# Nanobody substitutions at a helix and strand of a putative nucleotidyltransferase

The nanobody covered a surface formed by one face of a helix, a neighbouring strand and the residues just beyond that strand, on a putative nucleotidyltransferase from Pseudomonadota. All structures and changes in binding described here came from computation, and none was measured.

Target sequence: MTFDITTYHFYQKLIQLPFVEKIILFGSRANGTFRPKSDIDIAIFCPSADTYQWNEVLNIIEDADTLLSIDCINLNDLPSNSSLKATIEANGIVIYEKIKS

Starting nanobody sequence: QVQLQESGGGLVQAGGSLRLSCTTSGLTGILTQMSWFRQAPGEEREFVGAIKLDDGRTDYADSVKGRFTISRDNAKNTFYLQMNSLKTEDTAVYYCAAIILDIERGGPYRRYWGQGTQVTVSS

Modelled complex:
Amino acid sequence: MTFDITTYHFYQKLIQLPFVEKIILFGSRANGTFRPKSDIDIAIFCPSADTYQWNEVLNIIEDADTLLSIDCINLNDLPSNSSLKATIEANGIVIYEKIKS
Amino acid sequence: QVQLQESGGGLVQAGGSLRLSCTTSGLTGILTQMSWFRQAPGEEREFVGAIKLDDGRTDYADSVKGRFTISRDNAKNTFYLQMNSLKTEDTAVYYCAAIILDIERGGPYRRYWGQGTQVTVSS
């Protein structure tokens, strides 16, 4: 059974947010070791987002069209020396990148 | 387990003031933001404002700017929403929400909600 995050309504809502610049899938669903009940792990690159805008992201995640847990990381809030940030940037799959105008 | 407890709601006349409190306990990670939301009957929950804990920056909804102020007790895990120049349209249940990051436990950001406190502004 294939996994395609782009078919979810929550994904479509996230990419419509003008301050979201990139979404990276990581964890078991990115490296192909996932099981049907595995979490969805995503990191969001949104360097200009303020507290209101980040809460908009969390509203979308909390109302998502899945029973799976969605682990959502604000990439900009991770410390520069974070091993998690390094792993996401090195091994994650970019599933959305905003087209610069 | 993370628990949030709001207090300070009540009945107040238009033009008046109230101060809401949000006390946190059982934190299992890094508290990154404390936010206030409100919900009037039949409406969706609305962002009121937030304080970012790493730098103290505050943001507010346009409808409350200049009237509401978020603050933190330096010695305690207590957050305040000072509401001045209250209007009848401010009538709602007010919720605090904590955004907690648990990098060490491999967790993402989790948003935790209080049970809410009723604010009623009479004309």

Residues are numbered sequentially along each chain, not by an antibody scheme. Every substitution was in the binder, mostly in or beside its three binding loops, CDR1 to CDR3. Each mutant was built on and compared with the working design, the best sequence up to that point.

## CDR1 and CDR2 around the target's Thr51

The first mutant carried glycine in place of Lys52 and phenylalanine in place of Arg57. The lysine had rested on the target's Thr51 and formed a salt bridge with its Asp77, while the arginine had only grazed its Asp50. Once both were introduced, the predicted interaction weakened sharply. No reliable binding position emerged. Removing two positive charges near target aspartates may have been costly, but their effects could not be separated.

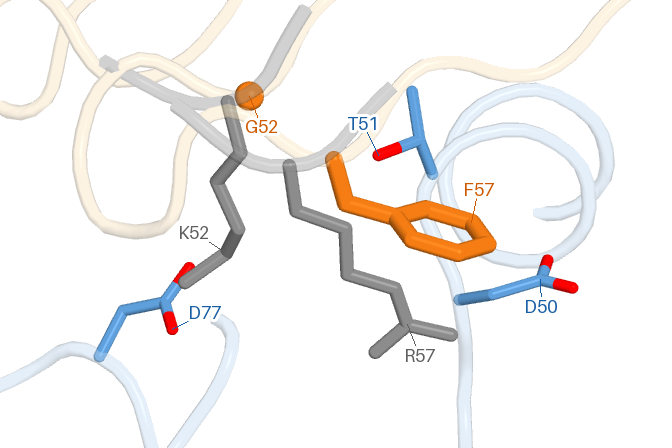
Glycine in place of Lys52 and phenylalanine in place of Arg57 near the target's Asp50, Thr51 and Asp77, with old side chains gray, new ones orange and target residues blue. Each close-up shows one of several predicted models, with close polar atoms joined by dashes; a bond that most other predictions lack is treated as absent in the text.

Next came alanine in place of Gln33 and leucine in place of Ala50. Both original residues had lain against the target's Thr51, and the glutamine had also hydrogen-bonded to its Asn55. Per the model, the pair probably lowered affinity greatly. The complex was too uncertain to interpret, though the loss of a polar side chain or crowding by leucine could have been responsible.

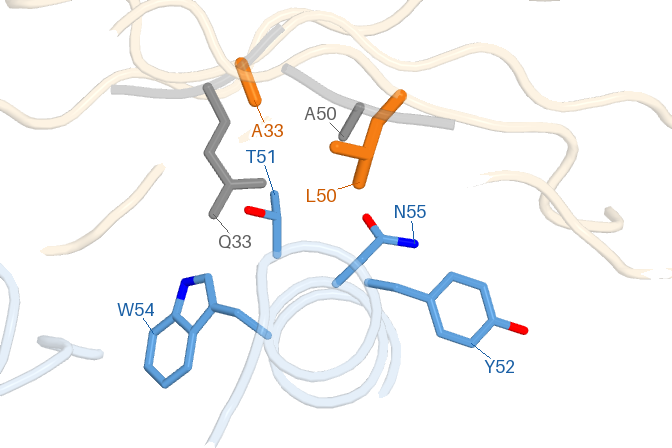
Alanine in place of Gln33 and leucine in place of Ala50, with the target's Thr51, Tyr52, Trp54 and Asn55.

Histidine in place of Lys52 was tested alone, replacing the partner of the target's Thr51 and Asp77. The change was predicted to hurt binding severely. The binder could not be placed with confidence. Histidine is shorter than lysine and mostly uncharged at neutral pH, so it probably could not sustain the salt bridge.

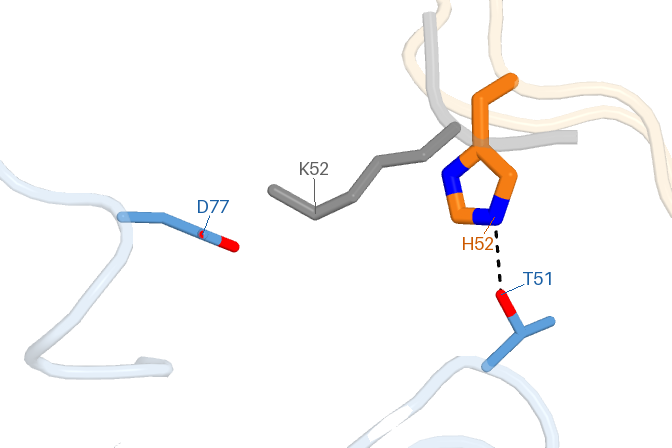
Histidine in place of Lys52, with the target's Thr51 and Asp77.

## CDR3 and its neighbours across the helix and strand

Leucine in place of Ile99 was paired with lysine in place of Gly106. The isoleucine had packed against the target's Leu58, and the glycine had just reached its Asp71. With these in the sequence, affinity was expected to be far lower. No dependable complex was obtained, leaving open whether altered hydrophobic shape or a stiffer loop was the cause.

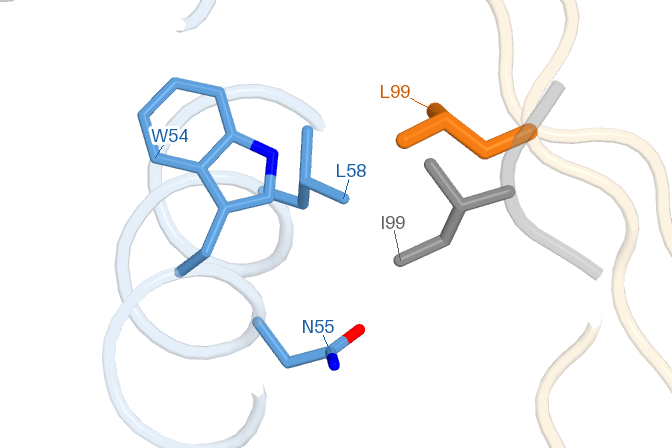
Leucine in place of Ile99, with the target's Trp54, Asn55 and Leu58.

Another mutant had valine in place of Tyr109. The tyrosine had contacted the target's Trp54, Asn74 and Asp77, hydrogen-bonding to Asp77 and, backbone to backbone, to Cys72. Once valine was introduced, the modelled interaction strengthened, and this mutant became the working design. Valine lay against the target's Cys72 and Ile73 and made neither hydrogen bond. The contacts did not readily explain the gain, although the large ring may have fitted poorly.

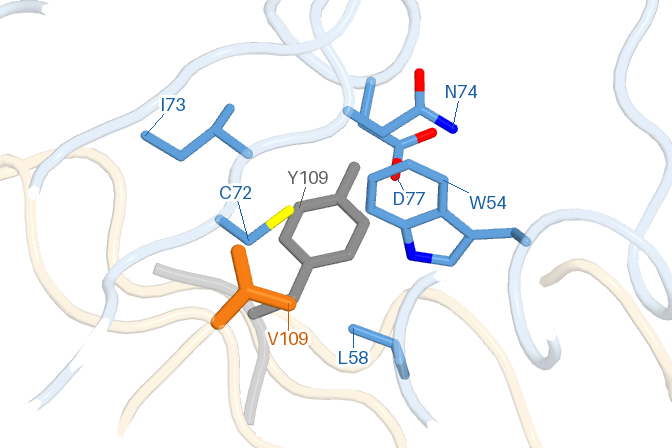
Valine in place of Tyr109, with the target's Trp54, Cys72, Ile73, Asn74 and Asp77.

Glycine in place of Asp59 was combined with valine in place of Ile99, the residue lying on the target's Leu58. The aspartate had hydrogen-bonded to both the backbone and side chain of the target's Thr51, despite the like charge of its nearby Asp50. According to the model, the pair probably reduced affinity steeply. The binder's position was unresolved. Relief of charge repulsion apparently did not offset lost hydrogen bonding, reduced packing or both.

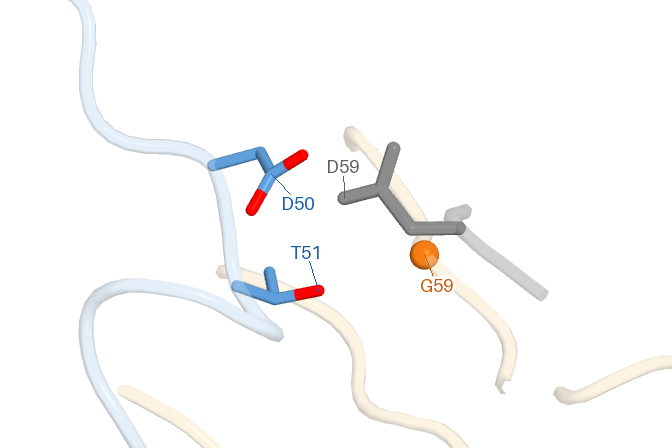
Glycine in place of Asp59, with the target's Asp50 and Thr51.

Histidine in place of Gln33 came with asparagine in place of Gly107. The glutamine had sat by the target's Thr51 and Asn55, and the glycine had brushed its Asp71. The change was computed to hurt binding badly. With no trustworthy structure, neither the rigid ring nor the loss of glycine could be singled out.

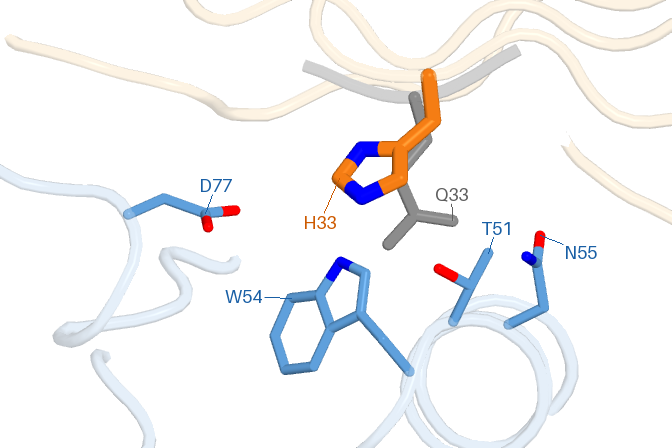
Histidine in place of Gln33, with the target's Thr51, Trp54, Asn55 and Asp77.

Tyrosine in place of Arg111 replaced a side chain that ran along the target's helix, hydrogen-bonding to Asn55 and Asn59, packing on Leu58 and forming a salt bridge with Glu62. With tyrosine in the sequence, predicted affinity was much lower. No convincing arrangement was found. A rigid, neutral ring presumably could not match arginine's charge, reach and multiple hydrogen-bond donors.

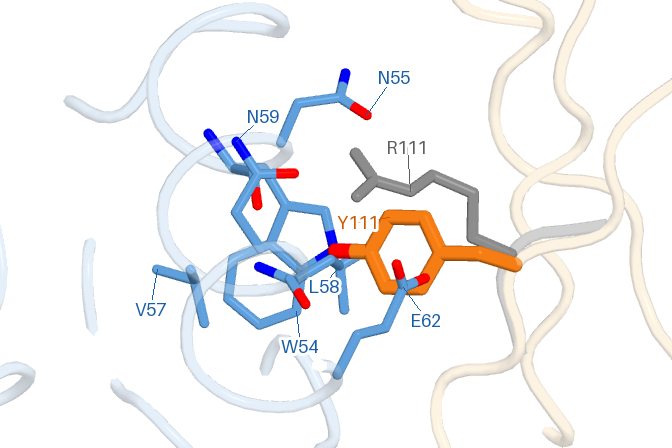
Tyrosine in place of Arg111, laid onto the earlier design's pose, with the target's Asn55, Leu58, Asn59 and Glu62.

Phenylalanine in place of Leu101 enlarged a side chain that rested on the target's Leu78. Once it was introduced, the predicted interaction weakened. The ring still met Leu78, but the binder's Phe47 lost contact with the target's Thr51, and the binder's Ile103 with the target's Pro79. The extra bulk may have shifted the binder slightly.

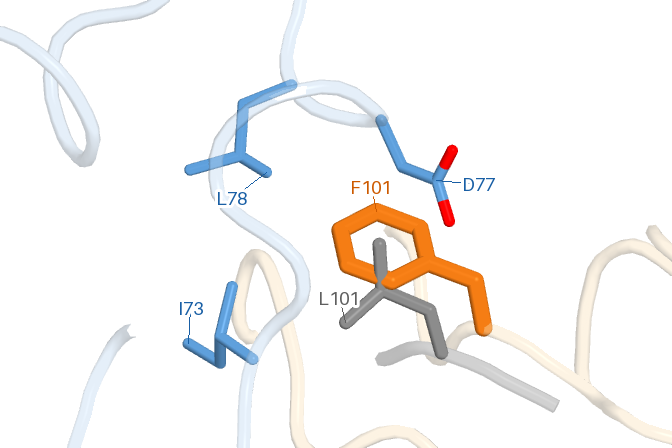
Phenylalanine in place of Leu101, with the target's Ile73, Asp77 and Leu78.

Isoleucine in place of Ala50 was tried with lysine in place of Gly107, at positions that touched the target's Thr51 and skimmed its Asp71, respectively. Per the model, these probably lowered affinity by a wide margin. The docking was unreliable. The result was consistent with limited room at position 50, although the lysine could also have been responsible.

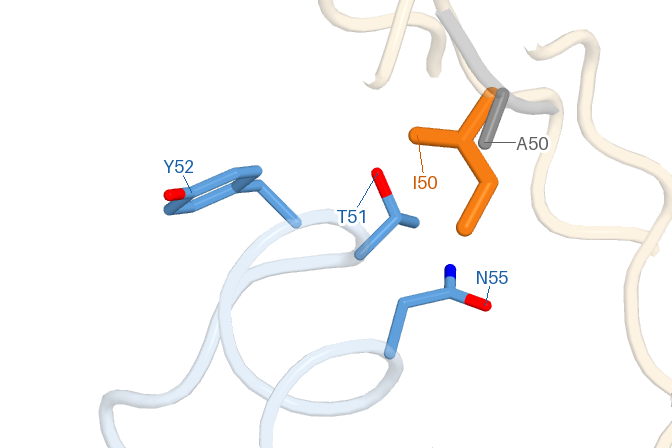
Isoleucine in place of Ala50, laid onto the earlier design's pose, with the target's Thr51, Tyr52 and Asn55.

## The target's Asn55 and the strand edge

Asparagine in place of Ser35 was combined with glycine in place of Pro108. The serine had hydrogen-bonded to the target's Asn55, and the proline had packed against its Asp71. The change was predicted to help binding greatly, and both substitutions entered the working design. Asn35 kept the hydrogen bond, while Gly108 made only faint contact. The binder's Gln33 moved its hydrogen bond from the target's Asn55 to the backbone of Thr51. The binder's Lys52 gained packing on that threonine, and its Ile103 left the target's Pro79. A longer polar side chain at the helix, a freer CDR3 or both may have improved the fit.

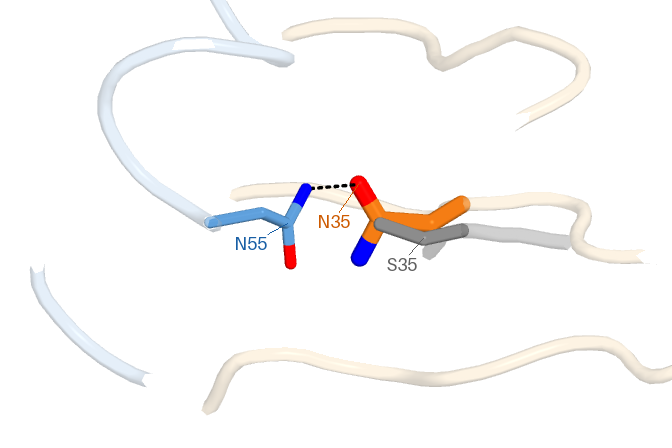
Asparagine in place of Ser35, with the target's Asn55.

The following mutant had tyrosine in place of Gly107, which lightly touched the target's Asp71, and asparagine in place of Val109, which lay on its Cys72 and Ile73. With both in the sequence, affinity was expected to be higher, and they were carried forward. Tyr107 remained peripheral. Asn109 packed on the target's Trp54 and hydrogen-bonded to Asp77 and the backbones of Cys72 and Asn74. The binder's Arg110 regained a salt bridge with the target's Asp71, while its Asp59 and Leu101 gained packing on the target's Asp50 and Asp77, respectively. A compact amide plausibly suited this polar strand edge, but its contribution was not isolated.

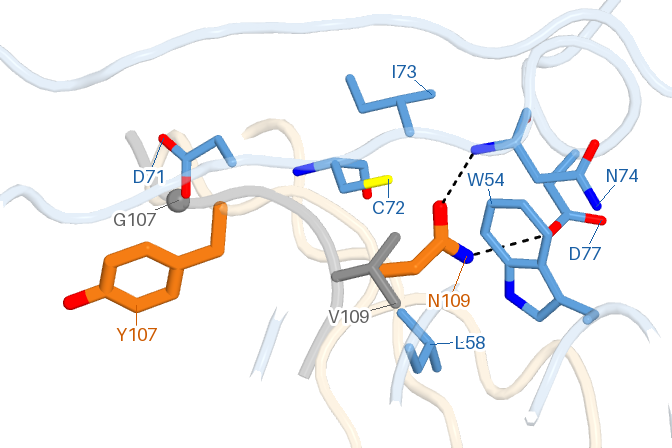
Tyrosine in place of Gly107 and asparagine in place of Val109, with the target's Trp54, Asp71, Cys72, Asn74 and Asp77.

Methionine in place of Asn35 and phenylalanine in place of Arg111 replaced two partners of the target's Asn55, with the arginine also reaching its Leu58, Asn59 and Glu62. Once they were introduced, the computed interaction weakened drastically. No well-defined complex resulted. Either nonpolar side chain could have left polar groups on the helix without partners.

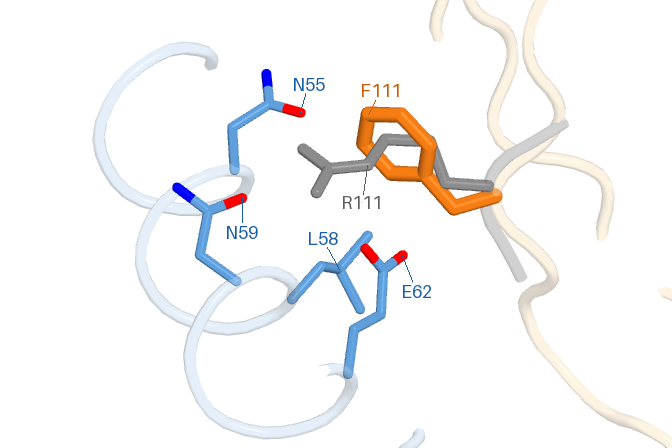
Phenylalanine in place of Arg111, laid onto the earlier design's pose, with the target's Asn55, Leu58, Asn59 and Glu62.

## Around the target's Asp77 and the adjoining surface

Tyrosine in place of Thr32 altered a residue lying against the target's Asp77. Per the model, it probably lowered affinity substantially. Tyrosine still touched Asp77, but the binder's Leu101 lost its packing there and its Asn109 lost its hydrogen bond to that aspartate. The binder's Asp59 also left the target's Asp50. The ring likely crowded a site shared by several side chains.

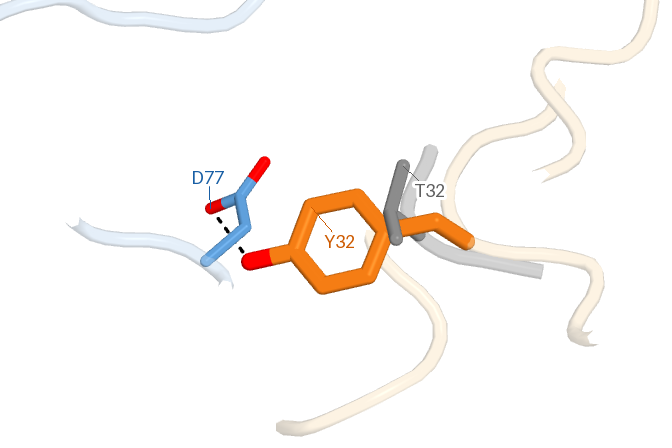
Tyrosine in place of Thr32, with the target's Asp77.

Glutamine in place of Asn109 lengthened the amide that engaged the target's Trp54, Cys72, Asn74 and Asp77. The change was predicted to be roughly neutral for binding, and asparagine was retained. Glutamine kept those partners and added a hydrogen bond to Trp54, while the binder's Leu101 reached the target's Ile73. The site seemed to accept either amide, and the extra contacts brought no evident benefit.

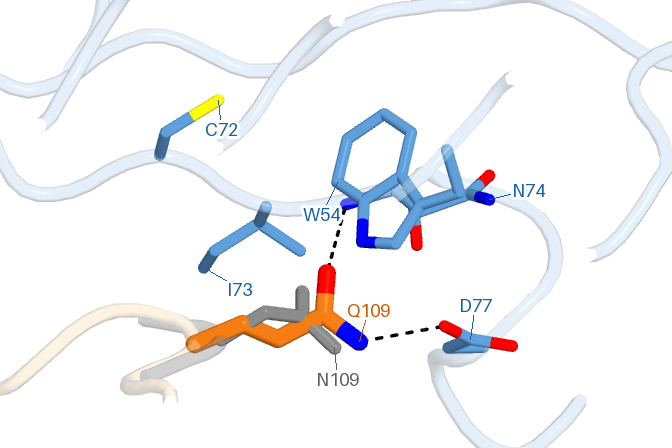
Glutamine in place of Asn109, with the target's Trp54, Cys72, Ile73, Asn74 and Asp77.

Serine in place of Gly106, at the fringe of the target's Asp71, accompanied tyrosine in place of Arg111, which spanned its helix from Asn55 to Glu62. With these in the sequence, modelled affinity was far lower. The binder's orientation could not be established. The earlier result for Tyr111 alone suggested that losing the arginine was enough to explain this.

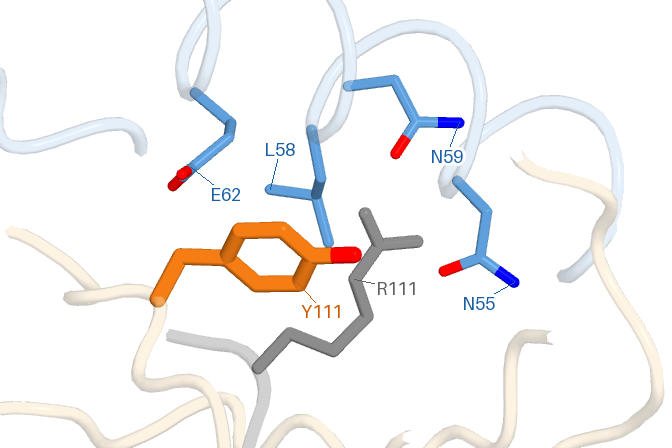
Tyrosine in place of Arg111, with the target's Asn55, Leu58, Asn59 and Glu62.

Serine in place of Asn35 was paired with isoleucine in place of Leu101. The old residues had hydrogen-bonded to the target's Asn55 and packed on its Asp77, respectively. Once the pair was introduced, the predicted interaction weakened markedly. Both contacts persisted, and the backbone of the binder's Gly108 gained a hydrogen bond to the target's Asp71. However, the binder's Gln33 switched back from the target's Thr51 to Asn55, and its Asp59 lost packing on the target's Asp50 and Thr51. This reversal hinted that Asn35 supported the fit around Thr51, though isoleucine's branching may also have mattered.

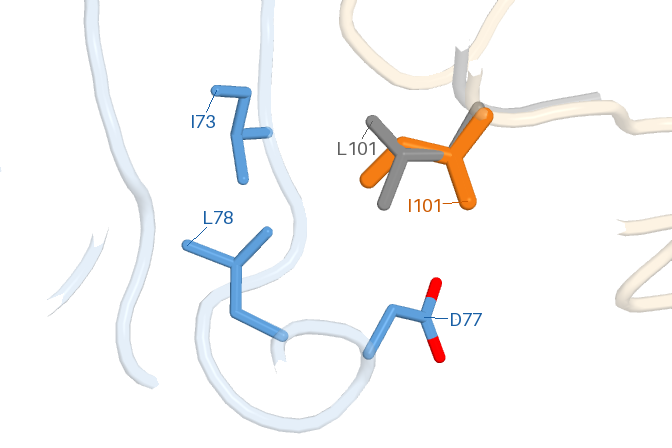
Isoleucine in place of Leu101, with the target's Ile73, Asp77 and Leu78.

Arginine in place of Gly108 added a side chain where the binder had only skimmed the target's Asp71, Cys72 and Ile73. According to the model, it probably lowered affinity. Arginine formed a salt bridge with the target's Asp39 and lay on Asp71, and the binder's Asn109 gained a hydrogen bond to the target's Cys72 backbone. Yet the binder's Asp59, Leu101 and Ile103 lost packing on the target's Asp50, Asp77 and Leu78, respectively. The new charge pair may have come at the expense of the wider fit.

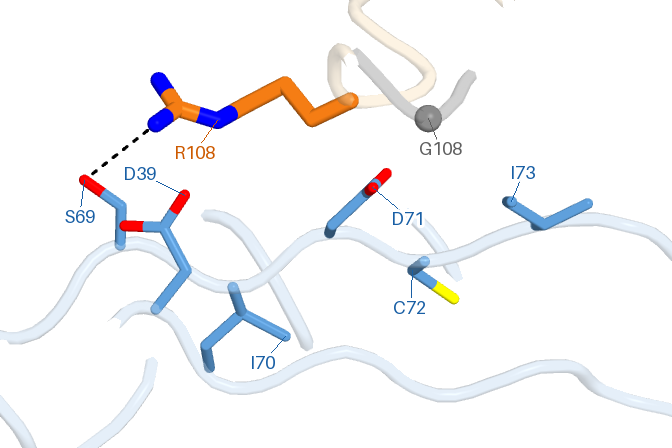
Arginine in place of Gly108, with the target's Asp39, Asp71, Cys72 and Ile73.

## The overall interface

The best design had asparagine in place of Ser35, tyrosine in place of Gly107, glycine in place of Pro108 and asparagine in place of Tyr109. It was predicted to bind far better than the starting nanobody, with a confidently modelled interface.

Final nanobody sequence: QVQLQESGGGLVQAGGSLRLSCTTSGLTGILTQMNWFRQAPGEEREFVGAIKLDDGRTDYADSVKGRFTISRDNAKNTFYLQMNSLKTEDTAVYYCAAIILDIERGYGNRRYWGQGTQVTVSS

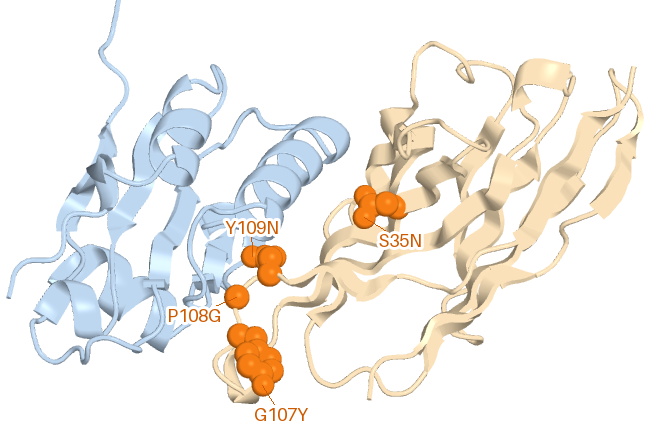
The whole final complex, with the target pale blue, the binder pale orange and side chains that differ from the start as orange spheres.

The predictions favored long, positively charged binder side chains at two sites: Arg111 along the target's helix to Glu62, and Lys52 opposite its Asp77. Against the target's strand they favored an amide, asparagine or glutamine, at binder position 109, with the binder's Arg110 pairing with the target's Asp71.

The preferred design also met the target's Thr51 and Asn55 with the hydrogen-bonding Gln33, Asn35 and Asp59, and kept a small Ala50. The binder's Ile99 covered the target's Leu58, and its Ile103 covered Leu78 and Leu84. Support for these choices came only from paired substitutions or modelled contacts.

The predictions argued against aromatic rings at binder positions 32, 101, 109 and 111, histidine at 52 and arginine at 108. Overall, they favored well-placed polar groups and modest side-chain size over added bulk or an extra salt bridge that disturbed packing elsewhere.